# Nanobody substitutions against an FTP domain-containing protein from a Flavobacteriales bacterium

The nanobody covers a patch of the target where greasy side chains sit among charged ones. The patch is built from the start of the target chain, a loop further along, and a helix near the chain's end. The target is an FTP domain-containing protein, and the sequence shown may be one domain of it. All structures, contacts and outcomes below were computed; nothing here was measured in a laboratory.

Target sequence: MRIFISIAMLIVAQLMHAQQLDSVHVFRTVPGVVYTSATANTLAWRLHNEHAEHRTVKGSQLTSATEALTNYKPVRHLPGKLEELSHLAIAFSNGRPVAFGVTEDLGLIINFTARMEYRISSMSEHIRVRALLAKMLLEM

Starting nanobody sequence: QVQLVESGGGLVQAGGSLRLSCAASGSTYGIFKMGWYRQAPGKQRELVAAINFFGDINYADSVKGRFTLSRDNAKNTVYLQMNSLKPEDTAVYYCNVKSPESYWGQGTQVTVSS

The predicted pose of the binder on its target:
Amino acid sequence: MRIFISIAMLIVAQLMHAQQLDSVHVFRTVPGVVYTSATANTLAWRLHNEHAEHRTVKGSQLTSATEALTNYKPVRHLPGKLEELSHLAIAFSNGRPVAFGVTEDLGLIINFTARMEYRISSMSEHIRVRALLAKMLLEM
Amino acid sequence: QVQLVESGGGLVQAGGSLRLSCAASGSTYGIFKMGWYRQAPGKQRELVAAINFFGDINYADSVKGRFTLSRDNAKNTVYLQMNSLKPEDTAVYYCNVKSPESYWGQGTQVTVSS
């Protein structure tokens, strides 16, 4: 449960700069299923058509998640690249879904829709992100 | 580098209980997940139970309600309490720690006789 909230808040923080955010849904990946941009986008559109939800985000929680995101470096996500993901997240923004994949250590966030990924590589960055998210969770 | 010390396996009759323990030492600050996998002869290694750095626990469906994973953060130790054991629980049980590389224990045999 806590990791799902942490993923949702990172995604909210990542999207809030440019778009109105309606909702975020986080799921565990299914063993044996390959998640590519095509698969994740199909799931995002299916969920959008079936489940239109709205979530409100409070400023103090967003501040910690935004600070955590400063530890990630953006790079282009190559089509067809396979990543060992633990979770998917689907954000609905201005009526359109945006699909994300996340590794369990939170060291990689893939925006499949924009074809961008966000990585942290050092242990100090991992520890800093985990501390910021733990602080966020205590404020809830 | 992480070193793992496992204990607690053995032979038990069906319906019995065992408690496994796994202590991690070394460079433990990076650990984000600890838990147990098992492998029966001729089968793939499968997750039994794991706990992440937030304290969320994930159980395999086949063990839910019978097995309990717990963690002692001060000792970097996880315990697997296995109750209502069945012959199909017979396997080698492996401790696993992720940081971010996987580290595996030597394995401990659990045998449940009918």
């Amino acid at each position: 449960m806590r990791i799902f909230i942490s993923i949702a808040m990172l995604i909210v923080a990542q999207l809030m700069h440019a778009q109105q955010l309606d909702s975020v849904h986080v799921f565990r990946t299914v063993p044996g299923v390959v998640y590519t941009s095509a698969t994740a986008n199909t799931l995002a559109w299916r969920l959008h058509n079936e489940h239109a939800e709205h979530r409100t985000v409070k400023g103090s929680q967003l501040t910690s998640a935004t600070e955590a995101l400063t530890n990630y470096k953006p790079v282009r996500h190559l089509p067809g690249k396979l990543e060992e993901l633990s979770h998917l997240a689907i954000a609905f923004s201005n009526g359109r879904p945006v699909a994300f994949g996340v590794t369990e250590d939170l060291g990689l966030i893939i925006n499949f829709t924009a074809r961008m990924e966000y990585r942290i590589s050092s242990m100090s960055e991992h520890i800093r992100v985990r501390a910021l998210l733990a602080k966020m969770l205590l404020e809830m | 580098q992480v070193q793992l010390v496992e204990s607690g396996g053995g032979l038990v009759q069906a319906g019995g209980s065992l408690r496994l323990s796994c202590a991690a030492s070394g460079s433990t600050y990076g650990i984000f997940k600890m838990g147990w996998y098992r492998q029966a002869p001729g089968k793939q290694r499968e997750l039994v139970a794991a706990i992440n750095f937030f304290g969320d626990i994930n159980y395999a469906d086949s063990v839910k309600g019978r097995f309990t994973l717990s963690r002692d953060n001060a000792k970097n130790t996880v315990y697997l309490q296995m109750n209502s054991l069945k012959p199909e629980d017979t396997a080698v049980y492996y401790c696993n720690v992720k940081s971010p590389e996987s580290y595996w224990g030597q394995g401990t045999q659990v045998t449940v006789s009918s």

Numbering is sequential along each chain, not an antibody scheme. In the starting model, the binder's first CDR loop (CDR1) faced the target's Glu104, Asp105 and Arg130. Phe32 packed against all three, Lys33 formed a salt bridge with Glu104, and the backbone of Gly30 hydrogen-bonded to Arg130. In CDR2, Phe53 lay on Arg130, while Phe54 sat in a greasy area lined by the target's Ile3, Leu106, Leu133 and Leu137. Asp56 paired with Arg2. Each step below is compared with the parent sequence, meaning the best design up to that point.

## 1. Gly30→Pro + Phe53→Glu + Pro100→Lys

In the parent sequence, the backbone of Gly30 hydrogen-bonded to the target's Arg130, and Phe53 packed on that same arginine. Pro100, in CDR3, made only light contact with the target's Asp105 and Met123. The combination is predicted to be damaging, so the parent sequence stayed as it was. The model gave no dependable placement for the new side chains, so their contacts cannot be read. Glu53 does bring a charge that could attract Arg130, but it gives up the aromatic face of Phe, which may matter more.

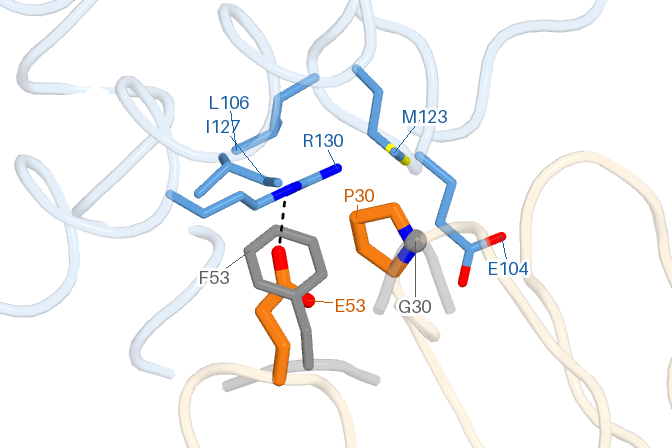
Close-up of Gly30→Pro and Phe53→Glu, with the old side chains gray, the new ones orange, and the target's Glu104, Leu106, Met123, Ile127 and Arg130 blue. Each close-up shows one of several predicted models, with close polar atoms joined by dashes; the description keeps to bonds found in a majority of the models.

## 2. Tyr29→Phe + Met34→Glu + Asp56→Lys

Tyr29 only grazed the target's Ile127, and Met34 had no steady contact with the target. Asp56 was far busier: its side chain hydrogen-bonded to the backbone of the target's Met1, Arg2 and Ile3, and it formed a salt bridge with Arg2. This set of substitutions is expected to reduce affinity, and none was kept. No trustworthy new contacts emerged. A likely contributor is Lys56, which would put a positive charge beside the positive Arg2, though the trio was not separated.

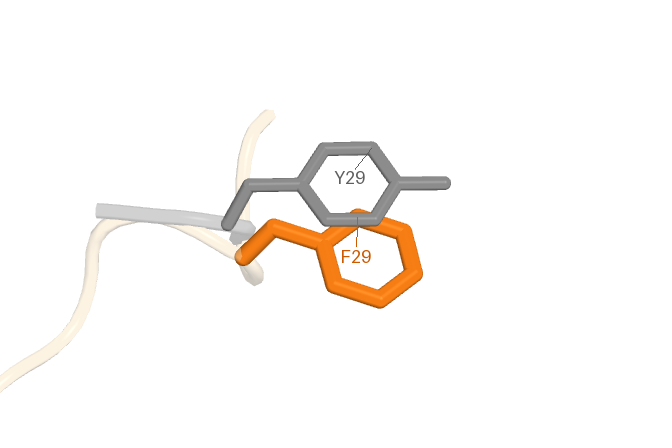
Close-up of Tyr29→Phe, laid onto the earlier design's pose, with no target residue close enough to be drawn.

## 3. Gly30→Thr + Phe53→Asp + Asn58→Tyr

The parent sequence still had Gly30 bonding to the target's Arg130 through its backbone, Phe53 packing on Arg130, and Asn58 lightly touching the target's Arg28. Together, the three changes are predicted to be damaging, and the parent sequence was retained. The variant's interface could not be placed reliably. As with Glu at this position, Asp53 offers a negative charge near Arg130 but no aromatic surface, so the loss of that surface is a reasonable suspect.

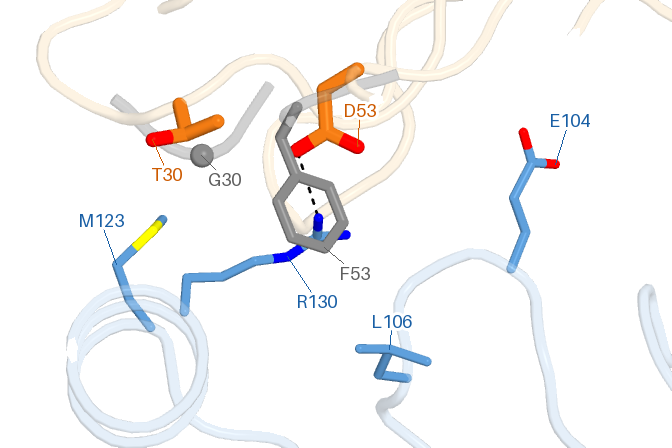
Close-up of Phe53→Asp and Gly30→Thr, with the target's Glu104, Leu106, Met123 and Arg130.

## 4. Phe32→Arg + Asp56→Phe

Phe32 packed against the target's Glu104, Asp105 and Arg130. Asp56 held the target's first residues through hydrogen bonds to their backbone and a salt bridge with Arg2. Affinity is expected to fall with this pair, so neither substitution was carried forward. The new contacts remain unresolved. Phe56 can form neither the salt bridge nor the side-chain hydrogen bonds that Asp56 made, which probably hurt, although Arg32 changed at the same time.

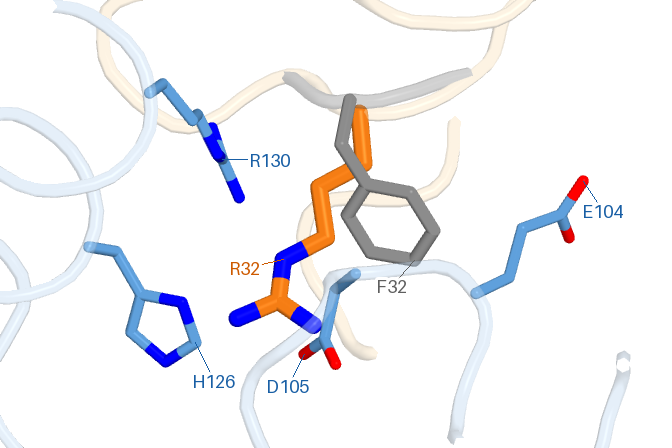
Close-up of Phe32→Arg, laid onto the earlier design's pose, with the target's Glu104, Asp105, His126 and Arg130.

## 5. Phe32→Leu + Phe53→Leu + Gly55→Arg

Here both aromatic residues facing the target's Arg130 were replaced, along with Gly55, whose backbone hydrogen-bonded to the target's Arg2. The prediction is again a damaging one, and the parent sequence did not change. No reliable arrangement was found for the new residues. Leucine is greasy but not aromatic, so it may be a poor stand-in beside charged groups. Arg55 would also add positive charge near Arg2, and the step cannot tell these effects apart.

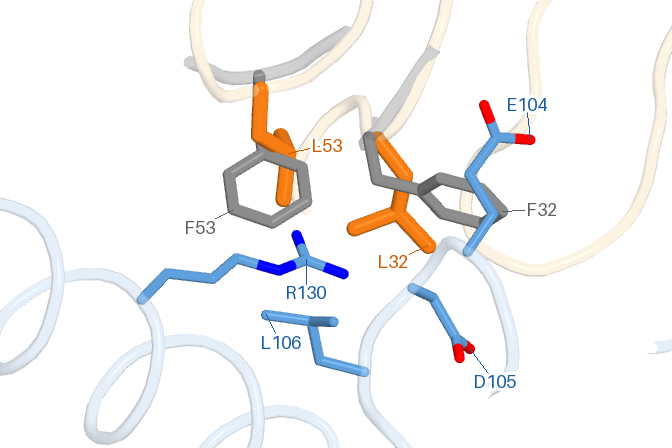
Close-up of Phe53→Leu and Phe32→Leu, laid onto the earlier design's pose, with the target's Glu104, Asp105, Leu106 and Arg130.

## 6. Phe32→Gln + Phe54→Leu

Phe32 lay against the target's Glu104, Asp105 and Arg130. Phe54 reached Arg2, Ile3, Ser6, Leu106, Leu133 and Leu137, and its backbone hydrogen-bonded to Arg2. This pair is expected to reduce affinity and was set aside. The model was unsure how the variant would sit. Gln32 is polar and lacks an aromatic ring, which may weaken the packing around Glu104 and Asp105, but the smaller Leu54 could also have contributed.

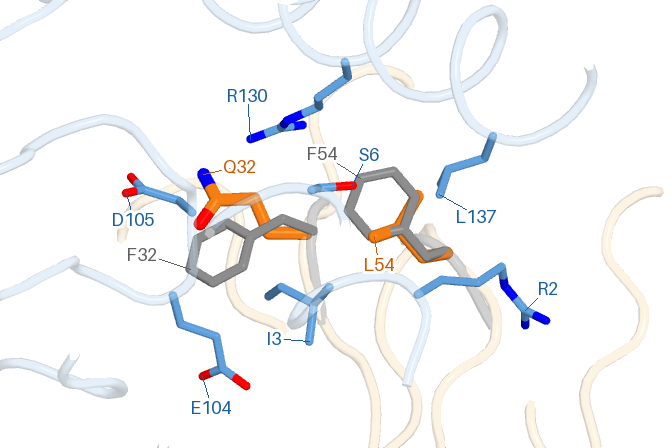
Close-up of Phe54→Leu and Phe32→Gln, laid onto the earlier design's pose, with the target's Arg2, Ile3, Ser6, Glu104, Asp105, Arg130 and Leu137.

## 7. Phe53→Tyr + Phe54→Trp + Asp56→Glu

These are gentler changes in kind: two aromatics replaced by aromatics, and one acid by another. The old residues packed on the target's Arg130 (Phe53), filled the greasy area around Ile3 and Leu137 (Phe54), and gripped Arg2 and its neighbors (Asp56). Even so, the trio is predicted to be damaging, and the parent sequence stood. Its contacts could not be defined. Size may be the issue, since all three new side chains are larger than the ones they replaced.

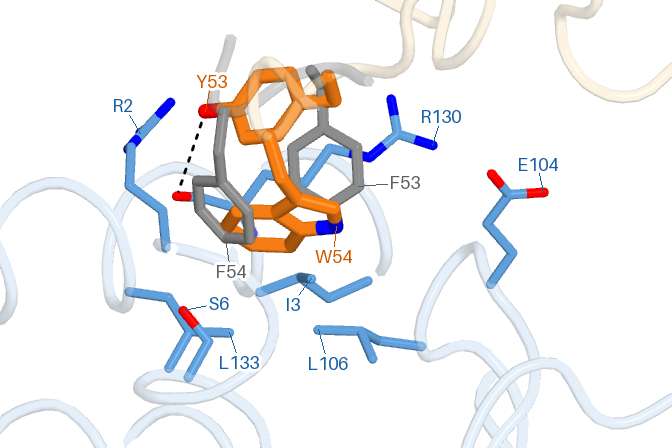
Close-up of Phe54→Trp and Phe53→Tyr, with the target's Arg2, Ile3, Ser6, Glu104, Leu106, Arg130 and Leu133.

## 8. Tyr29→Trp + Phe54→Leu + Asn58→Asp

Tyr29 brushed the target's Ile127, Phe54 packed broadly across the greasy area, and Asn58 lightly touched the target's Arg28. This combination is predicted to be advantageous, and all three substitutions entered the parent sequence. Trp29 now packed on the target's Met123, and Asp58 formed a salt bridge with Arg28. Leu54 kept only Arg2 and Ile3. Nearby, Phe53 gained contact with Asp105, and the backbone bond to Arg130 passed from Gly30 to Ile31. The new pairing of opposite charges at Asp58 is a plausible source of the gain, but the three were not tested apart.

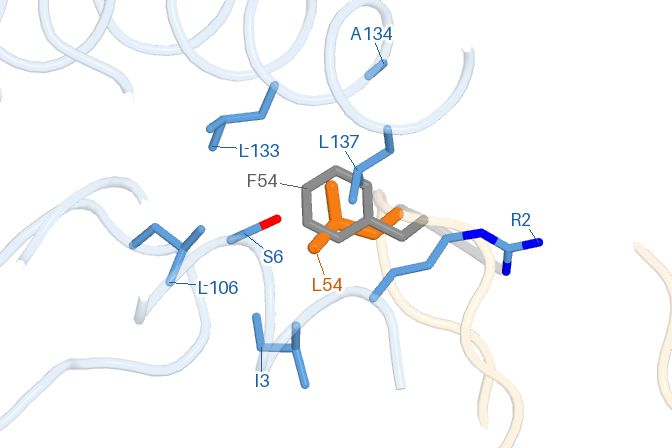
Close-up of Phe54→Leu, with the target's Arg2, Ile3, Ser6, Leu106, Leu133, Ala134 and Leu137.

## 9. Gly30→Arg + Leu54→Ile + Asp56→Asn

In the new parent sequence, Gly30 only skimmed the target's Arg130, Leu54 packed on Arg2 and Ile3, and Asp56 kept its salt bridge with Arg2 and its hydrogen bonds to the backbone of Arg2 and Ile3. The triple change is predicted to be severely damaging, and nothing was kept. No firm contacts can be reported. Asn56 is polar but uncharged, so it cannot form the salt bridge, while Arg30 would set like charge near Arg130. Either could explain part of the drop.

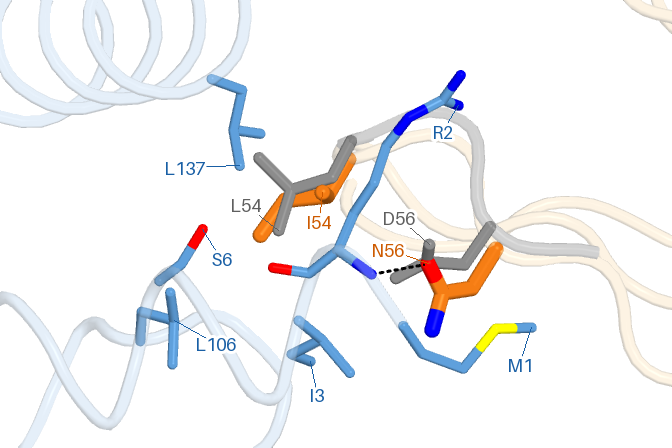
Close-up of Leu54→Ile and Asp56→Asn, with the target's Met1, Arg2, Ile3, Ser6, Leu106 and Leu137.

## 10. Leu54→Phe + Asp56→Lys

This step restored the original Phe54 and reversed the charge at position 56. Before it, Leu54 rested on the target's Arg2 and Ile3, and Asp56 formed a salt bridge with Arg2. A large loss of affinity is expected, so the parent sequence kept Leu54 and Asp56. The new interface was not resolved. Repulsion between Lys56 and the target's Arg2 is the simplest explanation, though Phe54 cannot be cleared.

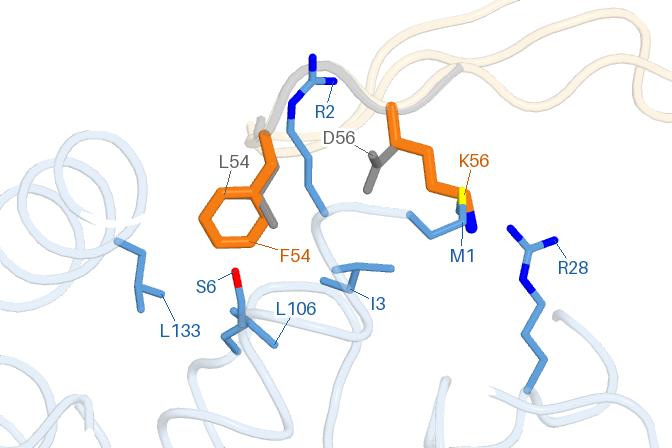
Close-up of Leu54→Phe and Asp56→Lys, laid onto the earlier design's pose, with the target's Met1, Arg2, Ile3, Ser6, Arg28, Leu106 and Leu133.

## 11. Phe32→Tyr + Phe53→Tyr

Both substitutions add a hydroxyl group to an aromatic ring. Phe32 packed on the target's Glu104 and Asp105, and Phe53 on Asp105, Leu106 and Arg130. The pair is predicted to be strongly damaging, and both phenylalanines remained. The model did not commit to a pose, so the contacts leave the result unexplained. The added polarity may be unwelcome at one of the two positions, but this step cannot show which.

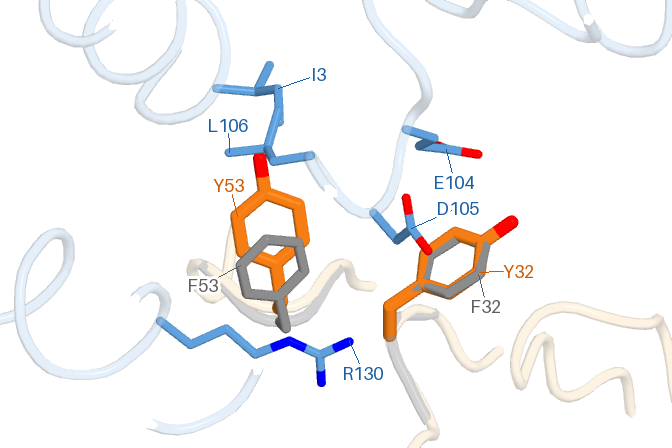
Close-up of Phe53→Tyr and Phe32→Tyr, laid onto the earlier design's pose, with the target's Ile3, Glu104, Asp105, Leu106 and Arg130.

## 12. Phe32→Tyr + Lys33→Arg

Phe32→Tyr returned, this time beside a swap of one positive residue for another. Phe32 packed on the target's Glu104 and Asp105, and Lys33 both packed on Glu104 and formed a salt bridge with it. This pair is expected to enhance affinity, and both substitutions joined the parent sequence. Tyr32 kept the same neighbors, and Arg33 kept the salt bridge. Trp29 also gained packing on the target's Ser122 and a backbone hydrogen bond to Arg130. The swaps preserved aromaticity and charge, which fits their being accepted, but the direct contacts do not fully account for the improvement.

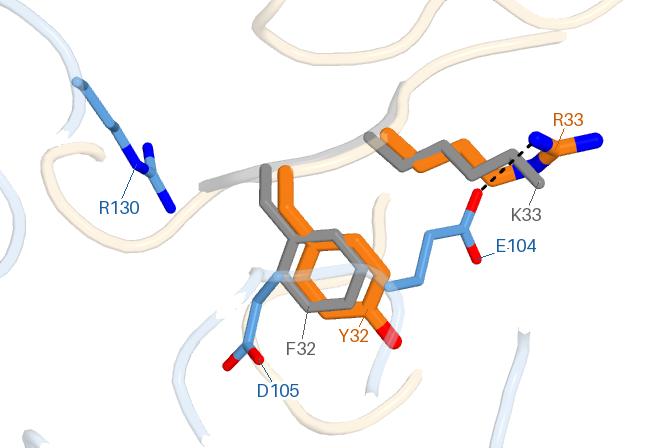
Close-up of Phe32→Tyr and Lys33→Arg, with the target's Glu104, Asp105 and Arg130.

## 13. Gly30→His + Ile31→Val

Gly30 still made only slight contact with the target's Arg130, while the backbone of Ile31 hydrogen-bonded to it. The two substitutions together are predicted to be advantageous, and both were carried forward. His30 formed a hydrogen bond with the target's Asp105, packed on His126, and made a backbone hydrogen bond to Arg130. Val31 kept its own backbone bond, while Trp29 lost the one it had just gained. The likely benefit is that His30 supplies a polar, aromatic side chain where glycine had none.

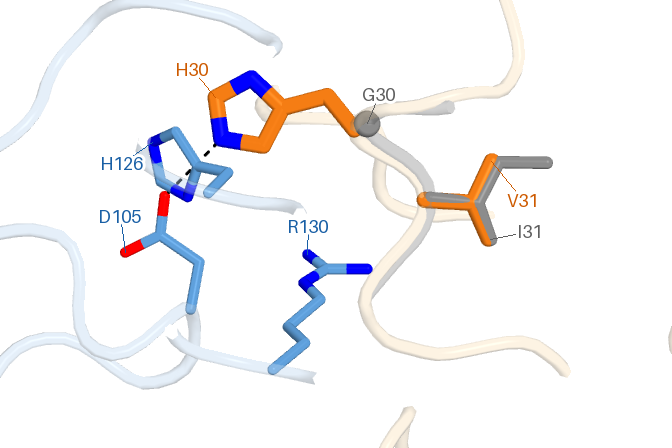
Close-up of Gly30→His and Ile31→Val, with the target's Asp105, His126 and Arg130.

## 14. Leu54→Phe + Asp56→Lys

The pair from step 10 was tried again in the updated parent sequence. Leu54 still packed on the target's Arg2 and Ile3, and Asp56 still packed on Met1 and Arg2 and hydrogen-bonded to the backbone of Arg2 and Ile3. The prediction is once more strongly damaging, and the parent sequence was unchanged. Again, no dependable contacts could be read. The changes in CDR1 did not rescue the pair, and a positive Lys56 near Arg2 remains a likely problem.

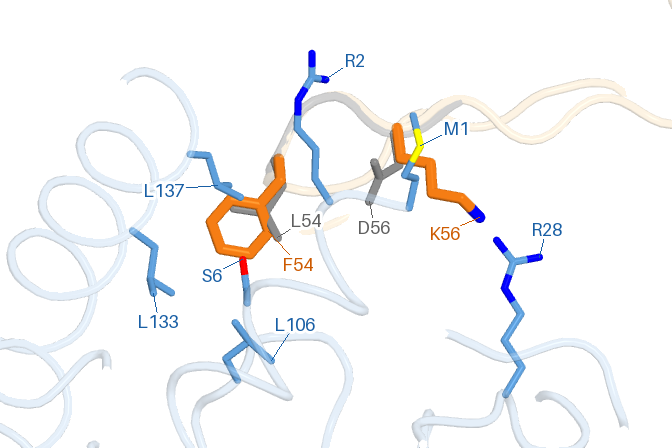
Close-up of Leu54→Phe and Asp56→Lys, laid onto the earlier design's pose, with the target's Met1, Arg2, Ser6, Arg28, Leu106, Leu133 and Leu137.

## 15. Trp29→Tyr + His30→Gly

This step returned two CDR1 positions to their starting residues. Trp29 packed on the target's Ser122, Met123 and His126. His30 hydrogen-bonded to Asp105, packed on His126, and bonded to Arg130 through its backbone. Reverting both is expected to reduce affinity sharply, so Trp29 and His30 stayed. Tyr29 kept only slight contact with the target's Met123, Ile127 and Arg130, and Gly30 only slight contact with Met123 and Arg130. The loss of side-chain surface fits the result, though the shares of the two positions are unknown.

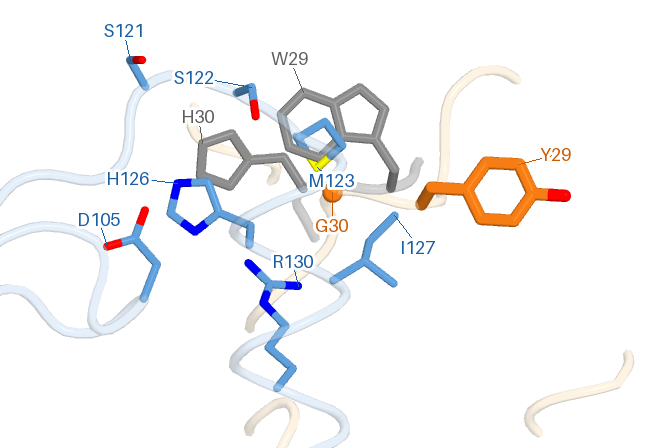
Close-up of Trp29→Tyr and His30→Gly, with the target's Asp105, Ser121, Ser122, Met123, His126, Ile127 and Arg130.

## 16. Trp29→Tyr + Leu54→Phe

Trp29 packed on the target's Ser122, Met123 and His126, and Leu54 on Arg2 and Ile3. Restoring the starting residue at both positions is predicted to be severely damaging, and the parent sequence was kept. The new contacts were too uncertain to interpret. Tyr29 offers a smaller aromatic surface than Trp29, which may account for some of the loss, while Phe54 may no longer suit the altered interface.

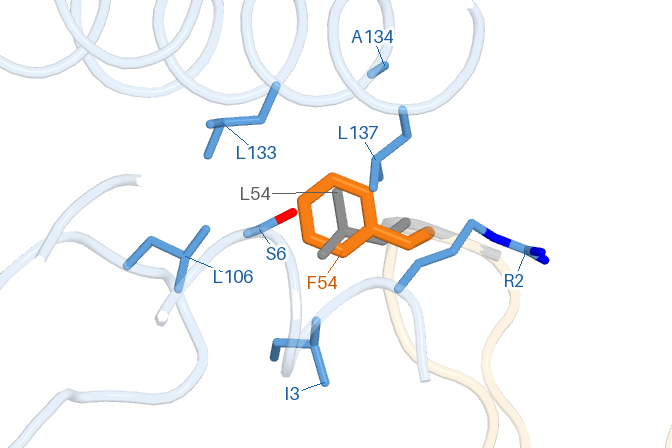
Close-up of Leu54→Phe, with the target's Arg2, Ile3, Ser6, Leu106, Leu133, Ala134 and Leu137.

## The final design

The best design overall is the parent sequence as it stood after step 13. It carries Tyr29→Trp + Gly30→His + Ile31→Val + Phe32→Tyr + Lys33→Arg + Phe54→Leu + Asn58→Asp, and its predicted affinity is far better than that of the starting design.

Final nanobody sequence: QVQLVESGGGLVQAGGSLRLSCAASGSTWHVYRMGWYRQAPGKQRELVAAINFLGDIDYADSVKGRFTLSRDNAKNTVYLQMNSLKPEDTAVYYCNVKSPESYWGQGTQVTVSS

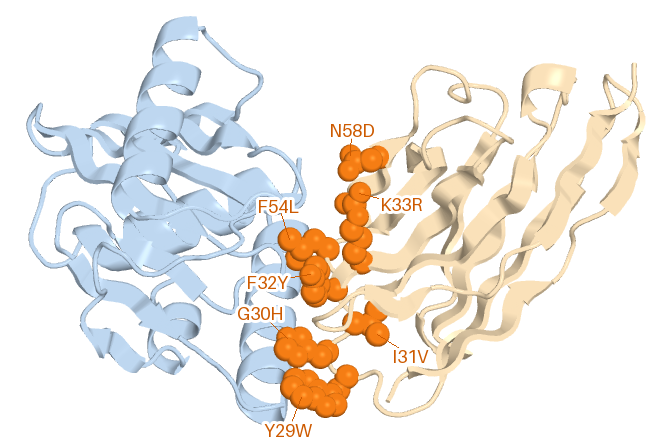
The whole final complex, with the target pale blue, the binder pale orange, and the side chains that differ from the start shown as orange spheres.

## What this target wants from a binder

The predictions favor a CDR1 rich in aromatic and polar side chains. Position 29 appears to want the broad surface of Trp against the target's Ser122, Met123 and His126. Position 30 favors His, which can reach Asp105 and His126; Pro, Thr and Arg there all appeared in losing combinations. Position 32 favors an aromatic residue beside Glu104 and Asp105, with Tyr accepted alongside Arg33. Position 33 should stay positive to pair with Glu104.

In CDR2, the predictions favor keeping Phe53, since Glu, Asp, Leu and Tyr all came with losses, and keeping Asp56, since Lys, Phe, Glu and Asn did too. Leu54 suits the improved design, while Gly55 is best left alone and Asp58 is favored opposite Arg28. The clearest thing to avoid is positive charge close to the target's Arg2. Almost every substitution was tested in company, so these are leanings for each position, not isolated effects.